Biochemist: The target is a bacterial toxin of the BrnT family, and the binder is an 81-residue minibinder.

Target sequence: MEFEWDEHKNQQNQKKHGLRFEEAQEIFQGIVFTSIDERFDYDEEIREITIGAIQGIVVVTVAHTERNGKIRLISARKATPKERRQYYEYLAETS

Starting binder: SNPNIEIYVERLFSILEDVDFKLKNVDLTLEELEHIKEMLEFFLRSAEKYGDDSPRVKYLISELKNYIKIVEKKIAEKKAQ

Co-folded model of the target and the binder:
């Protein structure tokens, strides 16, 4: 699994959210819950929103897309309380 | 037994093994401890609501309660620093 990002966006994300994309990419090593961004436009890139946990503890939300077989990170932030409960529900569900 | 309950219980025990490892081997921040507590409390409520009366589910509930107490103690220790 390969990741990429715009380093200027990474620096902005750190200033805005206190989270670097190097940290955020770790969630993809664990259990994740992914939704497709339902805004569809002929000129817009398809985006996904993934909820996961850094080191399995701190729940974060990552916006990303795919480019050339890589996951491109767009933004990352700590999850809200509602998003954390959604993630815990997902973890507890049986398959 | 119900196969869906077995998968649920196995998943939660696997998560508890990870929590146990972290509590023993990682210097967790207050934020991390609070998030672990929140997660364990959610799982306890879920197990009490959707679990059956089997010995494995009863043991799971007992272990969740035990780890919540351990995490609460560590939170108190962090706040005293």
């Amino acid at each position: 699994m390969e990741f990429e990002w715009d380093e200027h966006k990474n620096q902005q994300n750190q200033k805005k959210h206190g989270l670097r994309f190097e940290e955020a990419q770790e969630i993809f090593q664990g259990i994740v819950f992914t939704s497709i961004d339902e805004r569809f436009d002929y000129d817009e890139e398809i985006r996904e929103i993934t909820i996961g946990a850094i080191q399995g503890i701190v729940v974060v939300t990552v916006a990303h897309t795919e480019r050339n077989g890589k996951i491109r990170l767009i933004s990352a932030r700590k999850a809200t309380p509602k998003e954390r409960r959604q993630y815990y529900e997902y973890l507890a569900e049986t398959s | 037994s119900n196969p869906n309950i077995e998968i649920y219980v196995e998943r939660l025990f696997s998560i508890l093994e990870d929590v146990d490892f972290k509590l023993k081997n990682v210097d967790l921040t207050l934020e991390e401890l609070e998030h672990i507590k929140e997660m364990l409390e959610f799982f306890l409520r879920s197990a009490e609501k959707y679990g059956d009366d089997s010995p494995r589910v009863k043991y799971l509930i007992s272990e969740l309660k035990n780890y919540i107490k351990i995490v609460e103690k560590k939170i108190a220790e962090k706040k005293a620093q």

Where does the binder sit?

Structural biologist: It covers the target's loop and strand from Q55 to V58, nearby K78, and the helix from R84 to A92 with the tail beyond. The binder's second helix supplies most of the contacts. Every structure and binding outcome here is computed, and none is measured.

Biochemist: Each step changes the parent sequence, meaning the best binder so far. What does N4S do?

Structural biologist: Predicted binding is essentially unchanged, so N4 stays. This binder loop residue only grazes target T94 and S95, and serine makes no lasting contact. There seems little to lose.

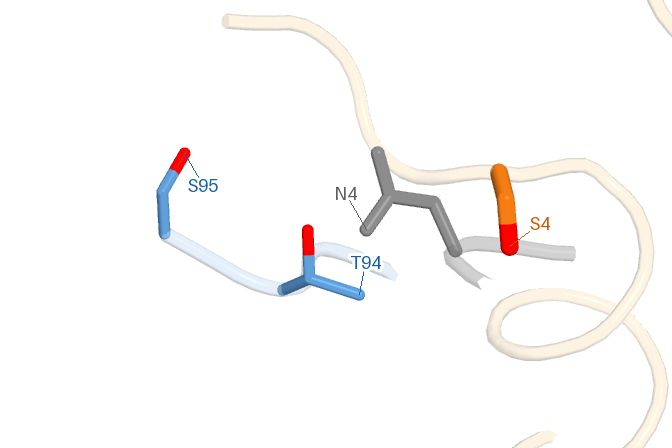
Binder N4S near target T94 and S95, with the old side chain gray, the new one orange and target residues blue. Here and below, any dashes link polar atoms that lie close in one sampled model; the discussion ignores those that don't recur across predictions.

Biochemist: And E32G, in the second helix?

Structural biologist: It is predicted to bind more weakly. Binder E32 rests against target I57, whereas the glycine variant cannot be placed reliably. Glycine removes that packing surface and may also loosen the helix.

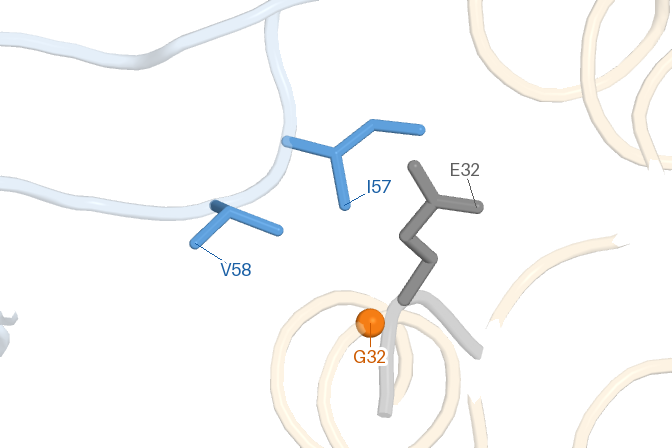
Binder E32G with target I57 and V58.

Biochemist: What about I15Y/H35E, one replacement in each helix?

Structural biologist: Predicted binding is greatly reduced. Binder I15 brushes target L91, and H35 lies against target V58 and R84. The variant has no dependable bound arrangement. Tyrosine may crowd the interface, or glutamate may bury a charge beside the valine, but the effects cannot be separated.

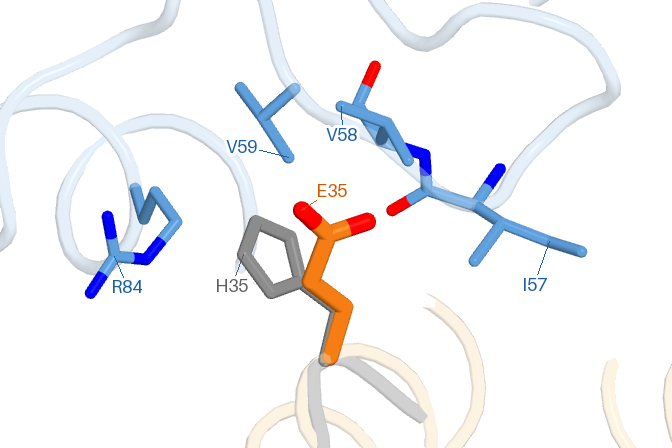
Binder H35E, overlaid on the parent's pose, with target I57, V58, V59 and R84.

Biochemist: How does H35L fare?

Structural biologist: It is superior by the score and becomes the parent sequence. Leucine keeps the contacts with target V58 and R84 and adds I57, while binder K22 gains packing against target Q55. A nonpolar side chain probably suits this hydrophobic strand and the arginine's carbon stem better than histidine does.

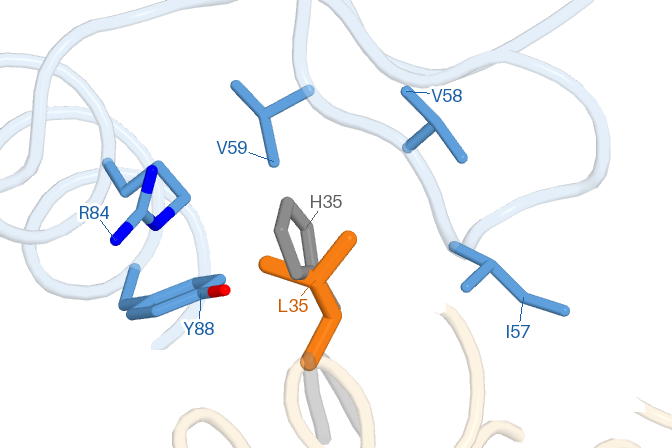
Binder H35L among target I57, V58, V59, R84 and Y88.

Biochemist: From there, what does L28Y/L35V give?

Structural biologist: The pair is predicted to bind far more weakly. In the parent sequence, loop residue L28 skims target I57, and L35 meets target I57, V58 and R84. The variant's placement is uncertain. Valine is shorter and less comfortable in a helix, and tyrosine is bulkier, so either could be responsible.

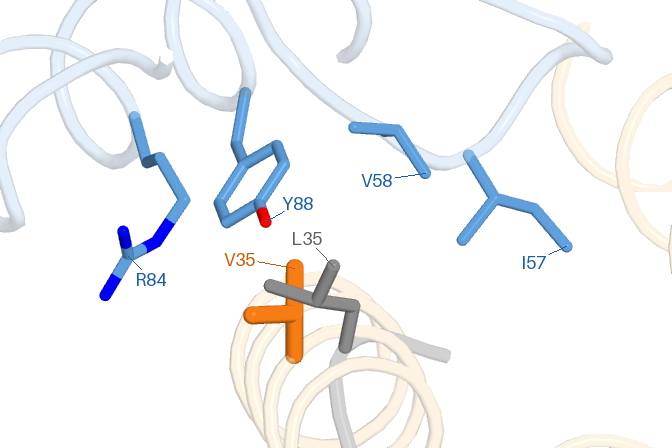
Binder L35V with target I57, V58, R84 and Y88.

Biochemist: And E6A, in the binder's opening loop?

Structural biologist: Predicted binding is improved, and A6 is carried forward. Neither glutamate nor alanine touches the target consistently, so the contacts do not explain the gain.

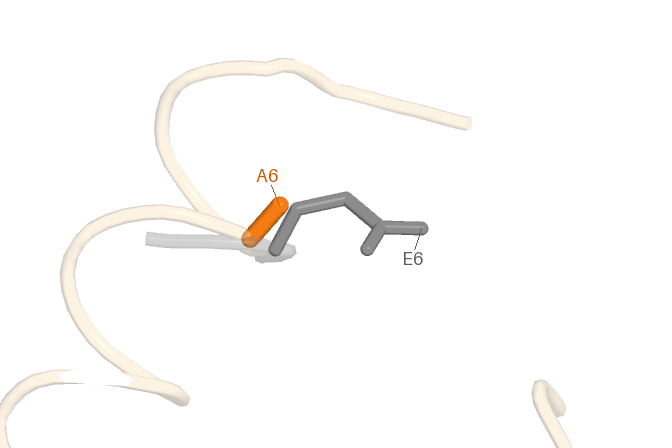
Binder E6A, with no target residue close enough to draw.

Biochemist: What happens with K22F, in the first helix?

Structural biologist: It is far inferior by the score. Phenylalanine still lies against target Q55 and I57, but lysine's hydrogen bond to the Q55 backbone is gone. The ring has no equivalent donor, and packing apparently does not compensate.

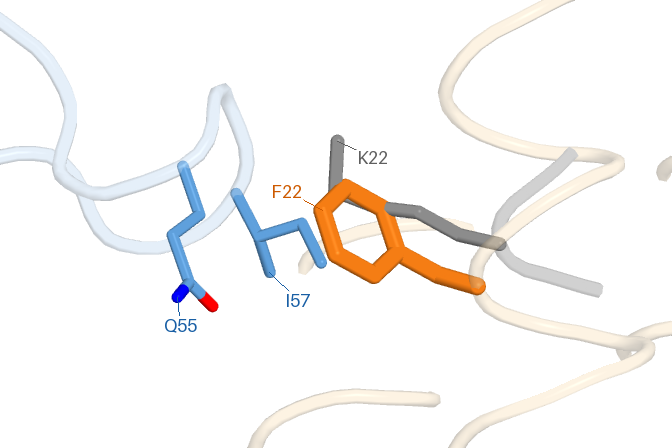
Binder K22F beside target Q55 and I57.

Biochemist: What comes of A6K/I36V?

Structural biologist: This variant is predicted to bind more tightly, and both replacements enter the parent sequence. Binder position 6 still has no stable contact. V36 touches target I57 as isoleucine does, and binder L28 now settles against I57 too. The smaller valine might make room, but this step cannot assign the credit.

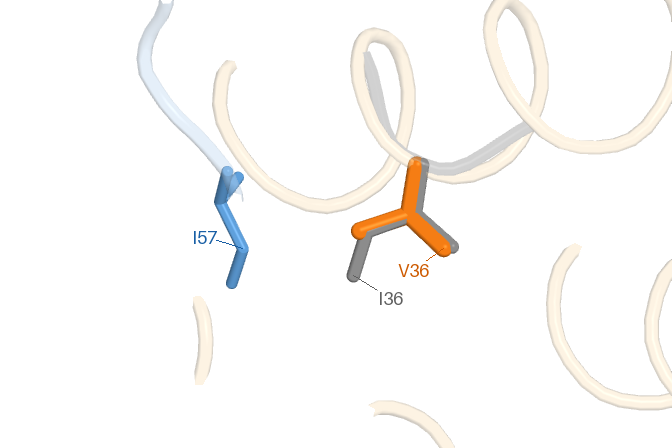
Binder I36V beside target I57.

Biochemist: How about L35F?

Structural biologist: Predicted binding is reduced, so leucine stays. Here leucine contacts target V58 and R84. Phenylalanine adds I57 and V59, and binder F42 reaches target R85. However, binder R11 loses its packing and backbone hydrogen bond with target L91, and binder F43 leaves target A92. The larger ring may gain local contact at the expense of the fit farther along.

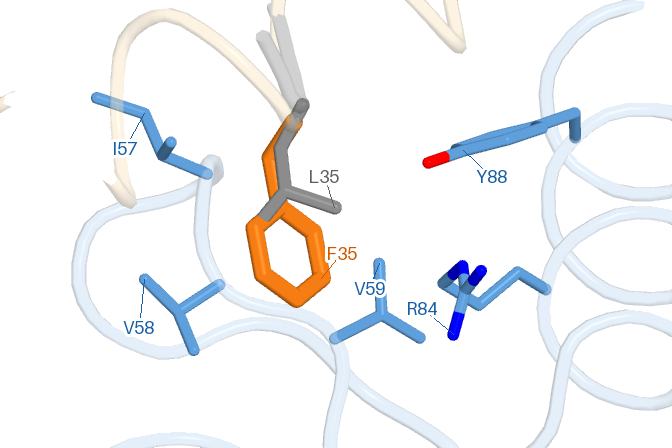
Binder L35F among target I57, V58, V59, R84 and Y88.

Biochemist: And V36I/F43S, both in the second helix?

Structural biologist: Predicted binding is sharply reduced, and no convincing complex emerges. Binder V36 normally meets target I57, while F43 covers target Y88, L91 and A92. Since earlier parents accommodate I36, the likelier cause is trading a broad hydrophobic ring for a small polar serine, though that replacement is not isolated.

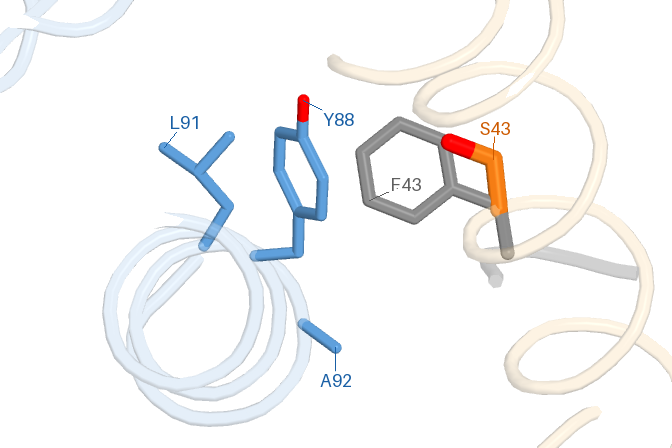
Binder F43S with target Y88, L91 and A92.

Biochemist: What does R11F do in the first helix?

Structural biologist: It is predicted to bind much more weakly. Arginine lies against target I31 and L91 and donates a hydrogen bond to the L91 backbone. Phenylalanine keeps the packing and adds target S95, but cannot make that bond. Binder F43 also loses target Y88 and A92, suggesting that arginine helps seat this end of the interface.

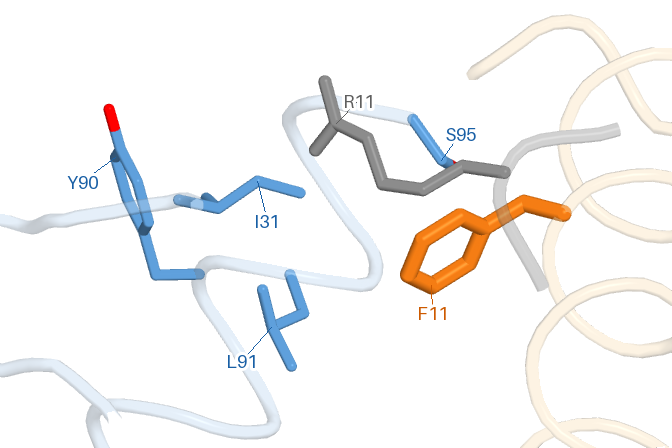
Binder R11F with target I31, Y90, L91 and S95.

Biochemist: How does K22L compare with the parent sequence?

Structural biologist: By the score, it is greatly inferior. Leucine retains target I57 but loses both the packing and the hydrogen bond at Q55. The binder shifts, and its R11 lets go of target L91. As with phenylalanine, the missing donor is a plausible cause.

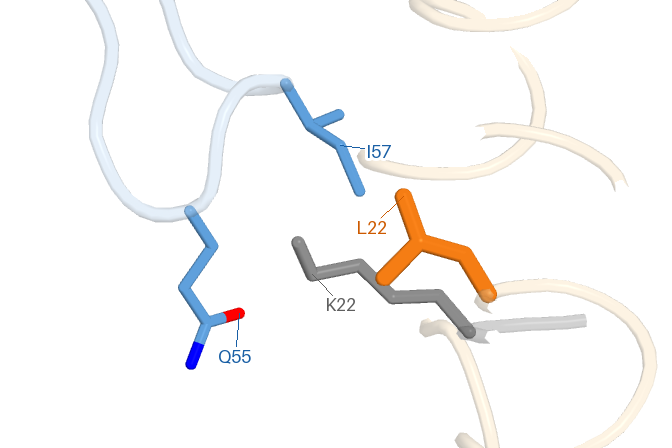
Binder K22L beside target Q55 and I57.

Biochemist: What about Y8W/S46L?

Structural biologist: Predicted binding is about the same, and neither replacement is kept. In the binder's loop, Y8 contacts target A92 and T94, while tryptophan contacts only A92. Binder position 46, in the second helix, grazes A92 either way. Binder R11 gains a hydrogen bond to the target T94 backbone but stops packing against L91, and binder F43 loses target A92. These changes may roughly cancel.

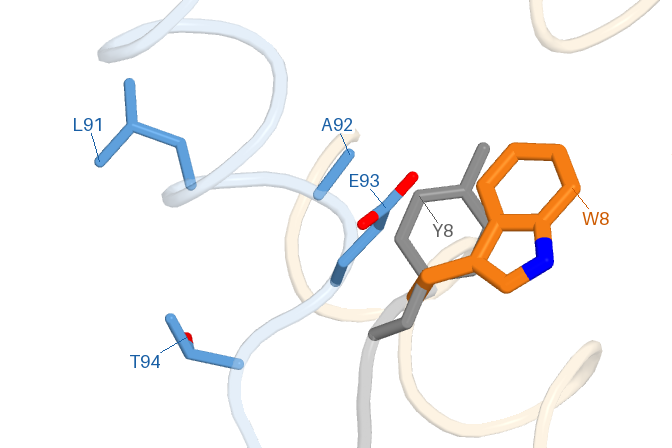
Binder Y8W near target L91, A92, E93 and T94.

Biochemist: And E38M, in the second helix?

Structural biologist: Predicted binding is greatly reduced. Glutamate forms a salt bridge with target R84 and both hydrogen-bonds to and leans on target Y88. With methionine, the binder has no reliable placement, probably because this uncharged side chain replaces neither polar interaction.

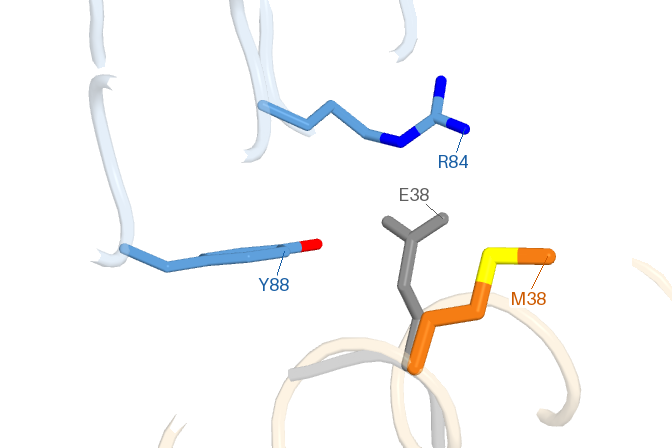
Binder E38M, overlaid on the parent's pose, with target R84 and Y88.

Biochemist: What is the result for K22T/L35M?

Structural biologist: The pair is predicted to bind far more weakly. Methionine keeps leucine's contacts with target V58 and R84. Threonine touches target I57 but loses Q55, presumably being too short to bond with its backbone. Binder V19 gains target I57 as binder L28 and E32 lose it, and binder F43 loses target A92. The other replacements of K22 make threonine the suspect, without clearing methionine.

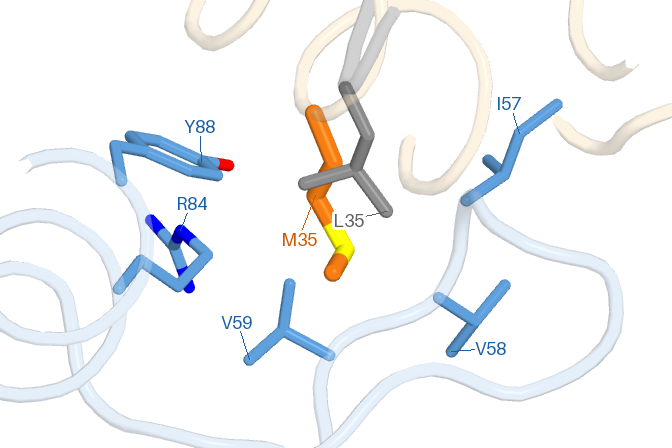
Binder L35M among target I57, V58, V59, R84 and Y88.

Biochemist: How does V36M/M39F turn out?

Structural biologist: It is far inferior by the score. These second-helix positions keep their target partners, I57 and Y88 respectively, but binder L28 comes away from I57. Extra bulk may disturb the fit, although the contacts hardly explain so large a drop or identify its source.

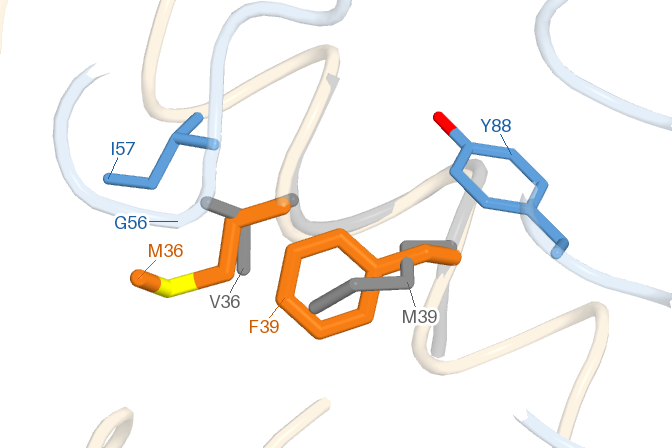
Binder V36M/M39F with target G56, I57 and Y88.

Biochemist: And V9T, in the first helix?

Structural biologist: Predicted binding is greatly improved, and T9 joins the parent sequence. Neither side chain holds a target contact, but the neighboring loop engages. Binder I5 meets target E93, and binder K6 hydrogen-bonds with target T94, including backbone to backbone. Meanwhile, binder K22 loses its packing against target I57. Threonine may act indirectly, favoring a loop shape that matches the target's tail.

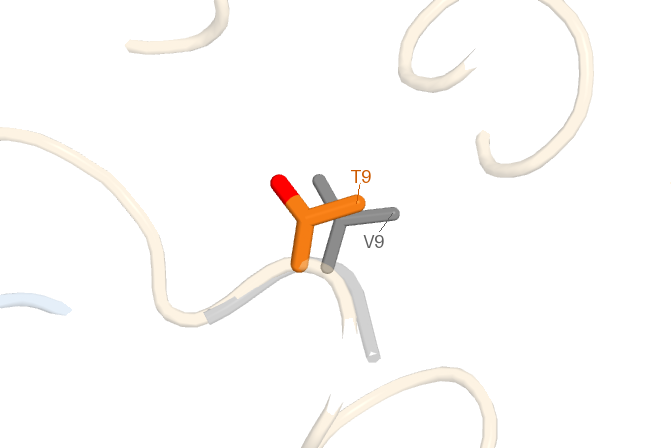
Binder V9T, with no target residue close enough to draw.

Biochemist: What does V36I do in this background?

Structural biologist: Predicted binding is effectively unchanged, so V36 stays. Both side chains contact target I57. With isoleucine, binder K22 regains I57 while binder L28 loses it. This tolerance hints that A6K and F43S matter more in their earlier pairs, although the background differs.

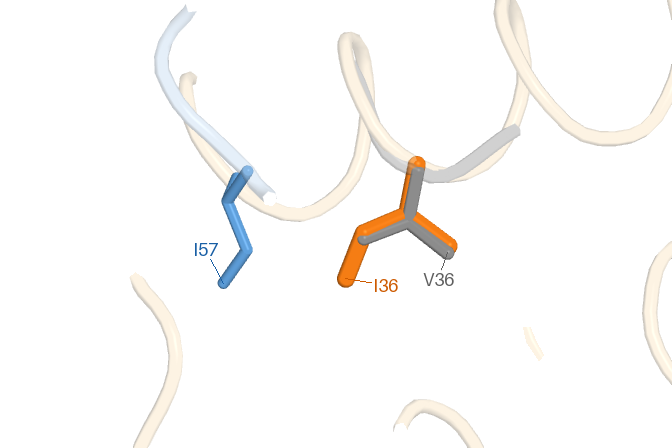
Binder V36I beside target I57.

Biochemist: Which design is best overall?

Structural biologist: The one carrying E6K/V9T/H35L/I36V relative to the start. It is predicted to bind far more tightly than the starting binder, and its interface is modelled with confidence.

Final binder: SNPNIKIYTERLFSILEDVDFKLKNVDLTLEELELVKEMLEFFLRSAEKYGDDSPRVKYLISELKNYIKIVEKKIAEKKAQ

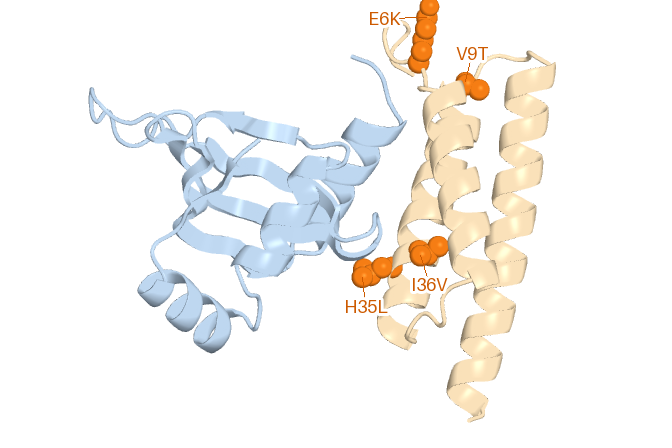
The whole final complex, with the target pale blue, the binder pale orange and the E6K/V9T/H35L/I36V side chains as orange spheres.

Biochemist: So what does this target want from a binder?

Structural biologist: The predictions favor a closely fitted hydrophobic face with specific polar anchors. On the binder, leucine does best among the residues tried at 35, against target V58 and R84, and valine or isoleucine serves at 36, against target I57. Binder M39, F42 and F43 cover the target helix around Y88. The anchors are binder E38, an acid facing target R84 and Y88, and binder R11 and K22, long donors reaching the target backbone at L91 and Q55. Threonine at binder position 9 is also favored, apparently helping the opening loop pair with the target's tail.

The predictions disfavor hydrophobic replacements of those anchors, glycine at binder position 32 and phenylalanine at 35. Less certainly, because the evidence comes from paired replacements, they also argue against shrinking binder F43 or enlarging positions 36 and 39 together.